Antibody Fv edits against ribosomal protein bL9

The site on large ribosomal subunit protein bL9 from the Parcubacteria group posed a mixed chemical problem. Its strands exposed acidic and basic side chains beside aromatic and aliphatic ones, so a binder had to cover nonpolar surface while accommodating both kinds of charge.

Target sequence: MKVILLQDIRNIGKKNEIKNVSDGYARNFLFPSALAKSATASGMKELEKDKARLEKEDEATKKHLVEISRLLNDRHIEFSLKTGERGEVFGSITKDAISKALRDTGWLGKERVEIKIAHPLKELGEHYVNIDLKRGIAAKLKVVLLPQQ

Starting Fv: VH: DVQLQESGPSLVKPSQTLSLTCSVTGDSIDDYPVSWIRKFPGNRLEYMGYVYSTSRAEYNPSLKSRISITRDTSKNQYYLDLNSVTTEDTATYYCANRNRHYWGQGTLVTVSA VL: DIVLTQSPATLSVTPGNSVSLSCRASQSIRMSLHWYQQKSHESPRLLIKYARYLVSGIPSRFSGSGSGTDFTLSINSVETEDFGMYFCQQSRGNFYTFGGGTKLEIK

Backbone model:
Amino acid sequence: MKVILLQDIRNIGKKNEIKNVSDGYARNFLFPSALAKSATASGMKELEKDKARLEKEDEATKKHLVEISRLLNDRHIEFSLKTGERGEVFGSITKDAISKALRDTGWLGKERVEIKIAHPLKELGEHYVNIDLKRGIAAKLKVVLLPQQ
Amino acid sequence: DVQLQESGPSLVKPSQTLSLTCSVTGDSIDDYPVSWIRKFPGNRLEYMGYVYSTSRAEYNPSLKSRISITRDTSKNQYYLDLNSVTTEDTATYYCANRNRHYWGQGTLVTVSA
Amino acid sequence: DIVLTQSPATLSVTPGNSVSLSCRASQSIRMSLHWYQQKSHESPRLLIKYARYLVSGIPSRFSGSGSGTDFTLSINSVETEDFGMYFCQQSRGNFYTFGGGTKLEIK
């Protein structure tokens, strides 16, 4: 019989997939354990409703991330750093420092992002830092290292 | 070390588009933008704009309606297009790394009928 | 737009004497001012970054000072190779601007 999986089941399939299983396996194990339900007309209608809801939520999340991306592309953050007499920077700016500074701006709301730098920033001036917003959405944030006055 | 070199026509007629190429060698990965700057016959320097990704450039407001700055990262090349030129656009054109101390040699472009 | 005003426009000096060149910004640019030298038929060369930090390879007779709106480039004991144009440039705004330049010439 055809069943709708209610969660991921190893060697069977993933949540919300329709699988053909033996009647005994469905009736004696999957249904009593709430691991699947019958693929009835009612069950299929509910599945399509759940899929439509999740797709709508996913599109809303993507739209929100695109707005954050536009905001980040137009803004910058600054760090004031101690320097030596020849302009050498004491210390460096890590991805954790950038992440904290971004969170302190409030621009991200509750979203979590990944700062993509290979090495901490060590030179005065402008740096263009890739930000991974997830779901294939990215931004380039300007980070400026300035000497302390 | 990074080297920048401008190339393109030395003479352009009024109302045409001035198109220049900046070729960058010695560094094939660059997170720093490339800028275009020009020097007029009176020794005045004008910052024209820069580009830091293929989708993003910033322009001098006085040129914004006429200018396009683009890049091809696969070729390490940056492009300046200036539309509808007049004799007032006669200048030596430079490309430069925005955050580094490297400028190209410059190329003189004369706009004349 | 941040306007940079350089003075004097021309400065005549005998080699061996010291000079100071002025750059004034129309609004505070903190320390985001840079000094360039350009000799005839050459590209501009960065001398000083962030108001006072001498670029590697630039002679120590060059120095910079100031912050906010008023900046000075000083050349102690001018040498014959120092003659040419000097420009200030600001990087505080998203859009960079240059001063009008000071021509340093032999008296």

All structures were predicted, and effects on binding were computed from their interfaces rather than measured. Binder residues are marked HC (heavy chain) or LC (light chain), and unmarked residues belong to the target. Numbering is sequential along each chain. A script applied each step's edits to the best design so far, called the parent.

Step 1. HC Y32F, Y52G and R98W together were predicted to be very harmful. In the parent, HC Tyr32 lay against His127, HC Tyr52 lay against Tyr128, and HC Arg98 formed a salt bridge with Glu126. The variant could not be placed reliably, so lost packing and charge pairing were only plausible causes.

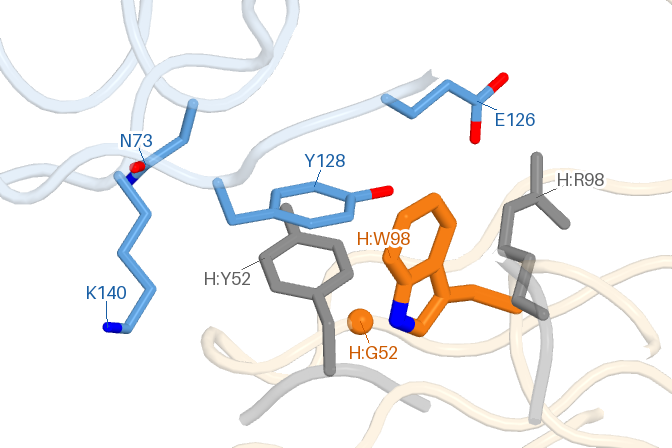
HC R98W and Y52G near Glu126 and Tyr128, with old side chains gray, new ones orange and target residues blue. Only one of the repeated predictions is pictured each time, with dashes for its possible hydrogen bonds; some don't hold up in repeat predictions, and the text doesn't count them.

Step 2. With HC P33W, Y52S and R98L, predicted binding was greatly reduced. HC Pro33 and HC Tyr52 had both contacted Tyr128, and leucine could not replace the charge facing Glu126. No dependable pose emerged to distinguish these effects.

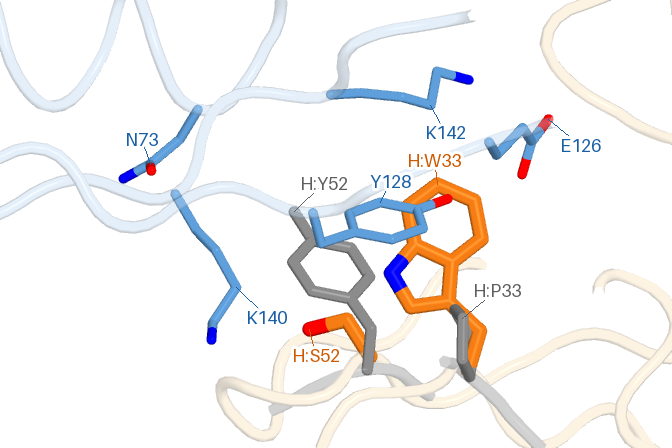
HC P33W and Y52S near Tyr128 and Lys140, with the variant laid onto the parent's pose.

Step 3. HC R98F with LC Y50H and Y96S made the Fv far less likely to bind, by the model. HC Arg98 and LC Tyr96 had been polar partners of Glu126, while LC Tyr50 had covered Leu124, Gly125, Leu146 and Pro147. The new geometry was uncertain, but both regions probably suffered.

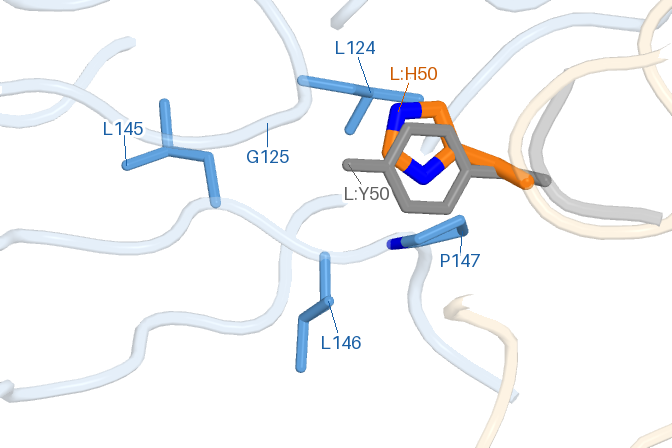
LC Y50H beside Leu124, Gly125, Leu146 and Pro147.

Step 4. HC R56Y and N99L with LC L54I left predicted binding about unchanged, and the parent was retained. HC Arg56 had bonded to the Asn73 backbone and paired with Asp74, whereas tyrosine simply rested against both. HC Leu99 exchanged a hydrogen bond to the Glu126 backbone for packing against Glu126 and Tyr128. LC residue 54 made no lasting contact in either form. The new packing may have offset the lost polar bonds.

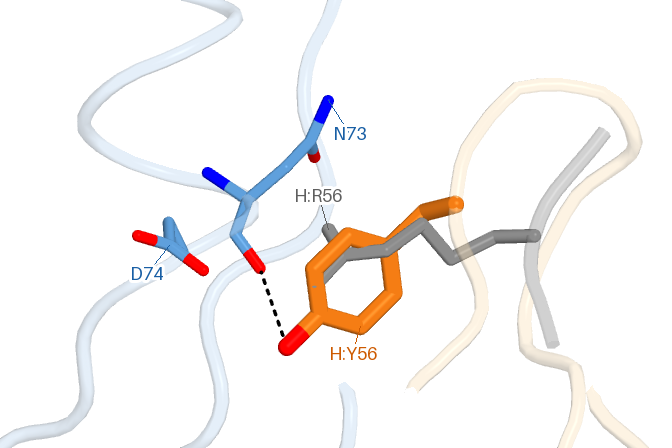
HC R56Y beside Asn73 and Asp74.

Step 5. After HC Y32K, R98T and N99D, the modelled interface deteriorated. The original residues had engaged His127 and both the side chain and backbone of Glu126, but none of their replacements held a stable contact. CDR-H3 also became more negative, which probably suited the nearby glutamate poorly.

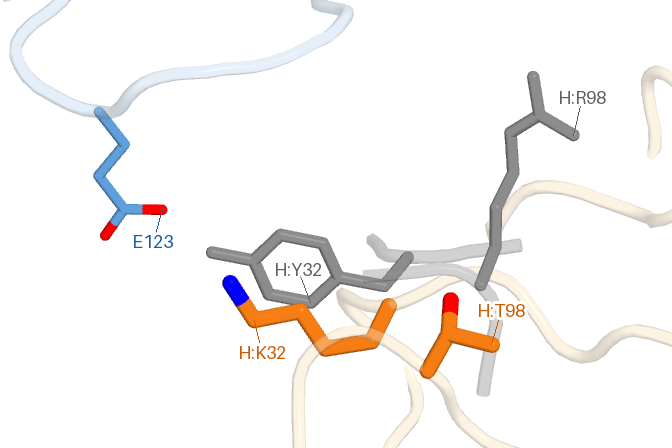
HC R98T and Y32K with Glu123, the parent laid onto the variant's pose.

Step 6. The pair HC P33A and R98Y was predicted to be strongly harmful. It shortened a side chain touching Tyr128 and removed the salt bridge to Glu126, and no reliable complex resulted. Every replacement of HC Arg98 had accompanied a decline, suggesting that its charge mattered, although it was never edited alone.

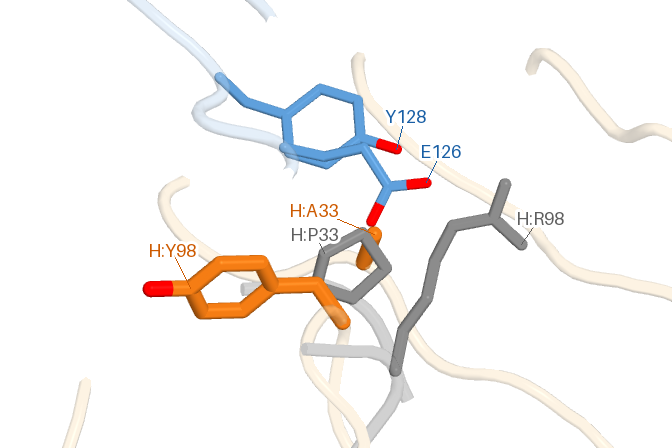
HC R98Y and P33A near Glu126 and Tyr128.

Step 7. HC Y50F and Y52R were predicted to be roughly harmless, but were not carried forward. HC residue 50 lost a marginal contact with Tyr128. HC Arg52 kept the packing against that ring and bonded to the Asn73 backbone, so its long side chain apparently could stand in for tyrosine.

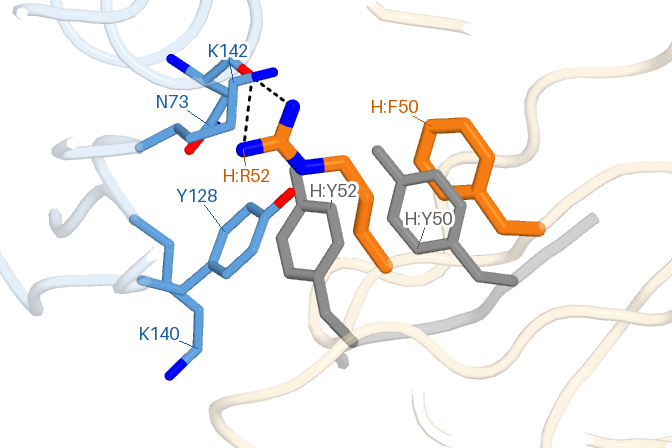
HC Y52R and Y50F near Asn73, Tyr128 and Lys140.

Step 8. Combining HC N99D with LC R30N sharply reduced predicted binding. HC Asn99 had bonded to the Glu126 backbone, and LC Arg30 had paired with Glu78. The variant's placement was unresolved, but adding an acid and removing a base near these glutamates was probably unfavorable.

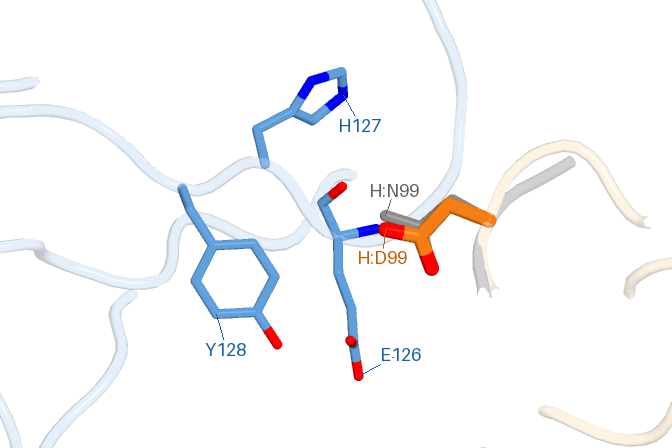
HC N99D near Glu126, His127 and Tyr128, with the variant laid onto the parent's pose.

Step 9. With HC E58R and LC V55Q, the modelled interface improved, and this variant became the parent. HC Glu58 had lacked a stable partner, whereas arginine formed a salt bridge with Asp74, which HC Arg56 gave up. HC Tyr50 also gained a hydrogen bond to Tyr128. LC residue 55 had no regular contact before or after, making the charge reversal the likelier cause, though it was not isolated.

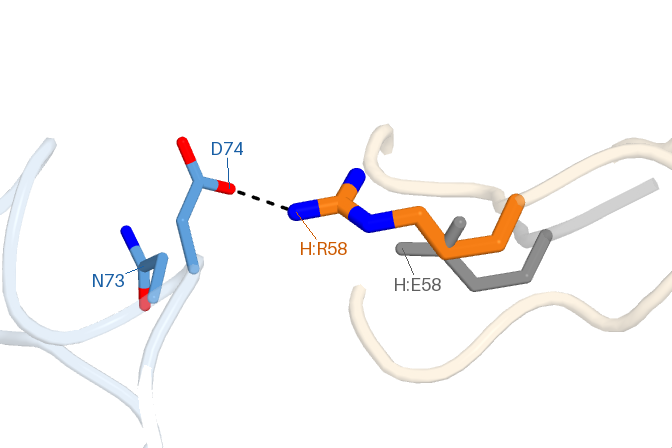
HC E58R beside Asn73 and Asp74.

Step 10. HC R58P with LC R30Y and Y50P made binding much less likely, by the model. The edits removed arginines paired with Asp74 and Glu78, along with the ring covering Leu124 and Leu146. Proline may also have distorted the loops, but the pose was too uncertain to tell.

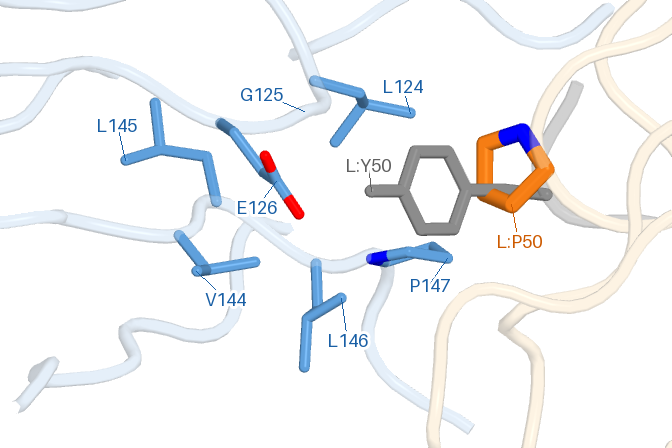
LC Y50P near Leu124, Leu146 and Pro147, with the variant laid onto the parent's pose.

Step 11. LC Y53M and R92P were predicted to be severely harmful. LC Tyr53 had hydrogen-bonded to Thr83 and lain against Thr83, Gly87, Leu124 and Pro147, of which methionine retained only Leu124. LC Pro92 merely grazed His76 and Glu78, where arginine had paired with the latter. The Fv shifted and lost HC salt bridges to Asp74 and Glu126, suggesting that one or both LC residues helped orient the whole binder.

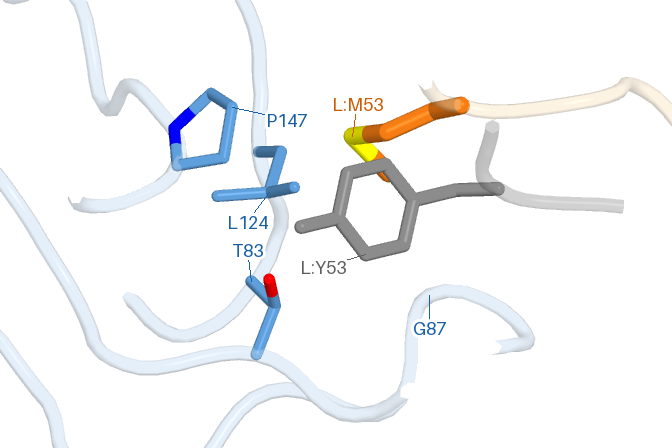
LC Y53M among Thr83, Gly87, Leu124 and Pro147.

Step 12. HC R56N and N99T improved predicted binding and were both carried forward. HC Asn56 preserved the arginine's contact with Asn73. HC Asn99 no longer had a stable contact in the parent, whereas threonine settled against Tyr128, as did the neighboring HC Arg98. Closer packing around that ring may have accounted for the gain.

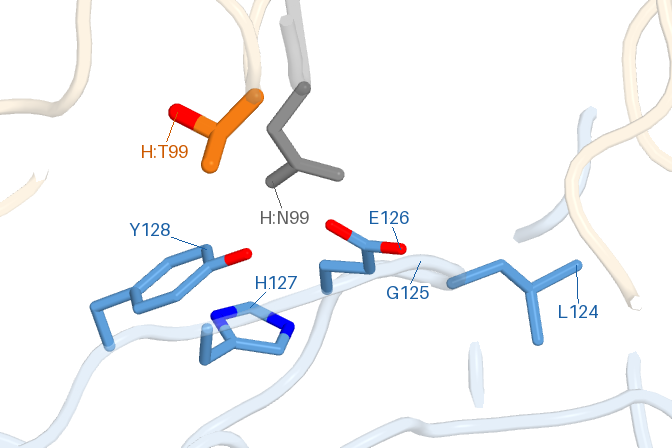
HC N99T near Glu126, His127 and Tyr128.

Step 13. Following LC M31F and Y96W, the modelled interface deteriorated. LC Phe31 kept the contact with Pro147 and reached Gln149, but LC Trp96 lost the tyrosine's hydrogen bond and packing with Glu126. HC Thr99 turned to Glu126, and both it and HC Arg98 lost their hold on Tyr128. The bulkier ring, lacking a hydroxyl, probably fitted this polar spot poorly.

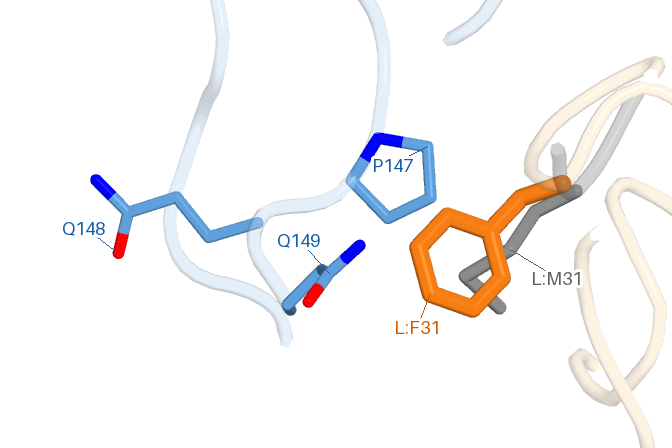
LC M31F beside Pro147, Gln148 and Gln149.

Step 14. HC Y52M and LC Y50L reduced predicted binding by a large margin. HC Met52 still touched Tyr128 and Lys140 but lost the hydrogen bonds to Asn73 and Lys140. LC Leu50 reached only Leu124 of the patch that tyrosine had spanned, and HC Tyr50 separated from Tyr128. Hydrophobic character alone seemed insufficient at one or both positions.

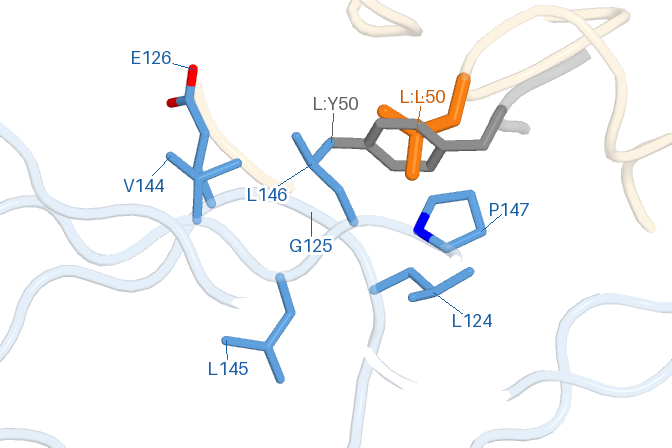
LC Y50L near Leu124, Gly125, Leu146 and Pro147.

Step 15. The set HC P33F, Y50K and Y52I was predicted to be very harmful. Each position kept its packing with Tyr128, but HC Ile52 lost the tyrosine's hydrogen bonds. HC Lys50 formed a salt bridge with Glu126, while HC Arg98 switched from Glu126 to Glu123. The lysine may have displaced a better-placed partner, so a new salt bridge was not necessarily a gain.

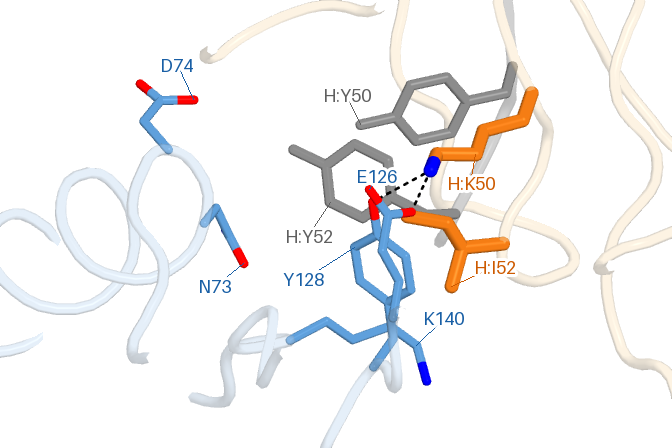
HC Y52I and Y50K near Asn73, Glu126, Tyr128 and Lys140.

Step 16. With LC S32N and L54I, the Fv was less likely to bind, by the model. Before and after, these positions only brushed Leu146 and Arg86, respectively. Elsewhere, LC Arg92 lost its salt bridge to Glu78 and HC Arg98 its packing with Tyr128. Contacts at the edited positions did not explain the decline.

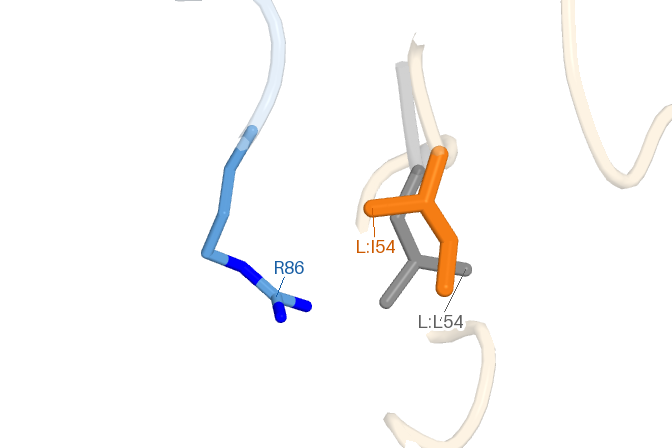
LC L54I beside Arg86.

Step 17. LC S32R, R52K and F95I were predicted to be helpful and were kept. Where serine had only brushed Leu146, LC Arg32 lay against it and paired with Glu78. Neither LC residue 52 nor 95 held a target contact before or after. LC Asn94 gained a hydrogen bond to Lys142, although HC Arg98 lost contact with Tyr128. Arginine's aliphatic stem and charged tip offered the simplest explanation, but the edits were not tested separately.

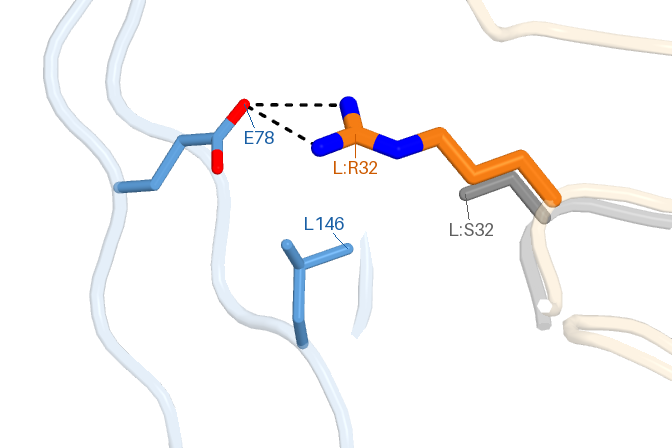
LC S32R beside Glu78 and Leu146.

The step 17 variant was the best overall, with a confidently modelled interface and predicted binding far better than at the start. It carried HC R56N, E58R and N99T, and LC S32R, R52K, V55Q and F95I.

Final Fv: VH: DVQLQESGPSLVKPSQTLSLTCSVTGDSIDDYPVSWIRKFPGNRLEYMGYVYSTSNARYNPSLKSRISITRDTSKNQYYLDLNSVTTEDTATYYCANRTRHYWGQGTLVTVSA VL: DIVLTQSPATLSVTPGNSVSLSCRASQSIRMRLHWYQQKSHESPRLLIKYAKYLQSGIPSRFSGSGSGTDFTLSINSVETEDFGMYFCQQSRGNIYTFGGGTKLEIK

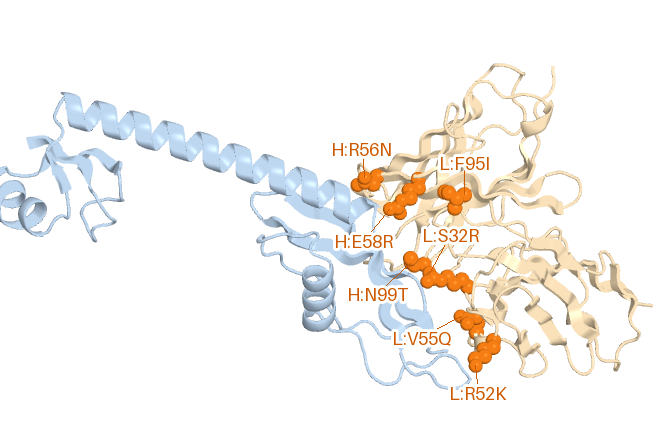
The final complex, with the target pale blue, the binder pale orange and side chains that differ from the start as orange spheres.

The predictions favored positive side chains facing the target's glutamates: HC Arg98 at Glu126, supported by the LC Tyr96 hydroxyl, and LC Arg30 and LC Arg32 at Glu78. Arginine was also favored at HC position 58, although in the final model it bonded to the Asn73 backbone rather than Asp74. The target's lysines took acidic or neutral polar partners, with HC Asp31 at Lys140 and LC Asn94 at Lys142.

For packing, the models favored LC Tyr50 and LC Tyr53 across the Leu124 and Pro147 patch, and HC Pro33, HC Tyr50, HC Tyr52 and HC Thr99 around Tyr128. HC position 52 appeared to need both bulk and hydrogen bonding, which arginine also supplied, while HC position 56 was more permissive. Because edits always came in groups, these preferences remained inferences. The predictions argued against removing the charge at HC position 98, placing an acid at HC position 99, introducing proline at contacting loop positions, or trading the contacting tyrosines for small or nonpolar aliphatic side chains.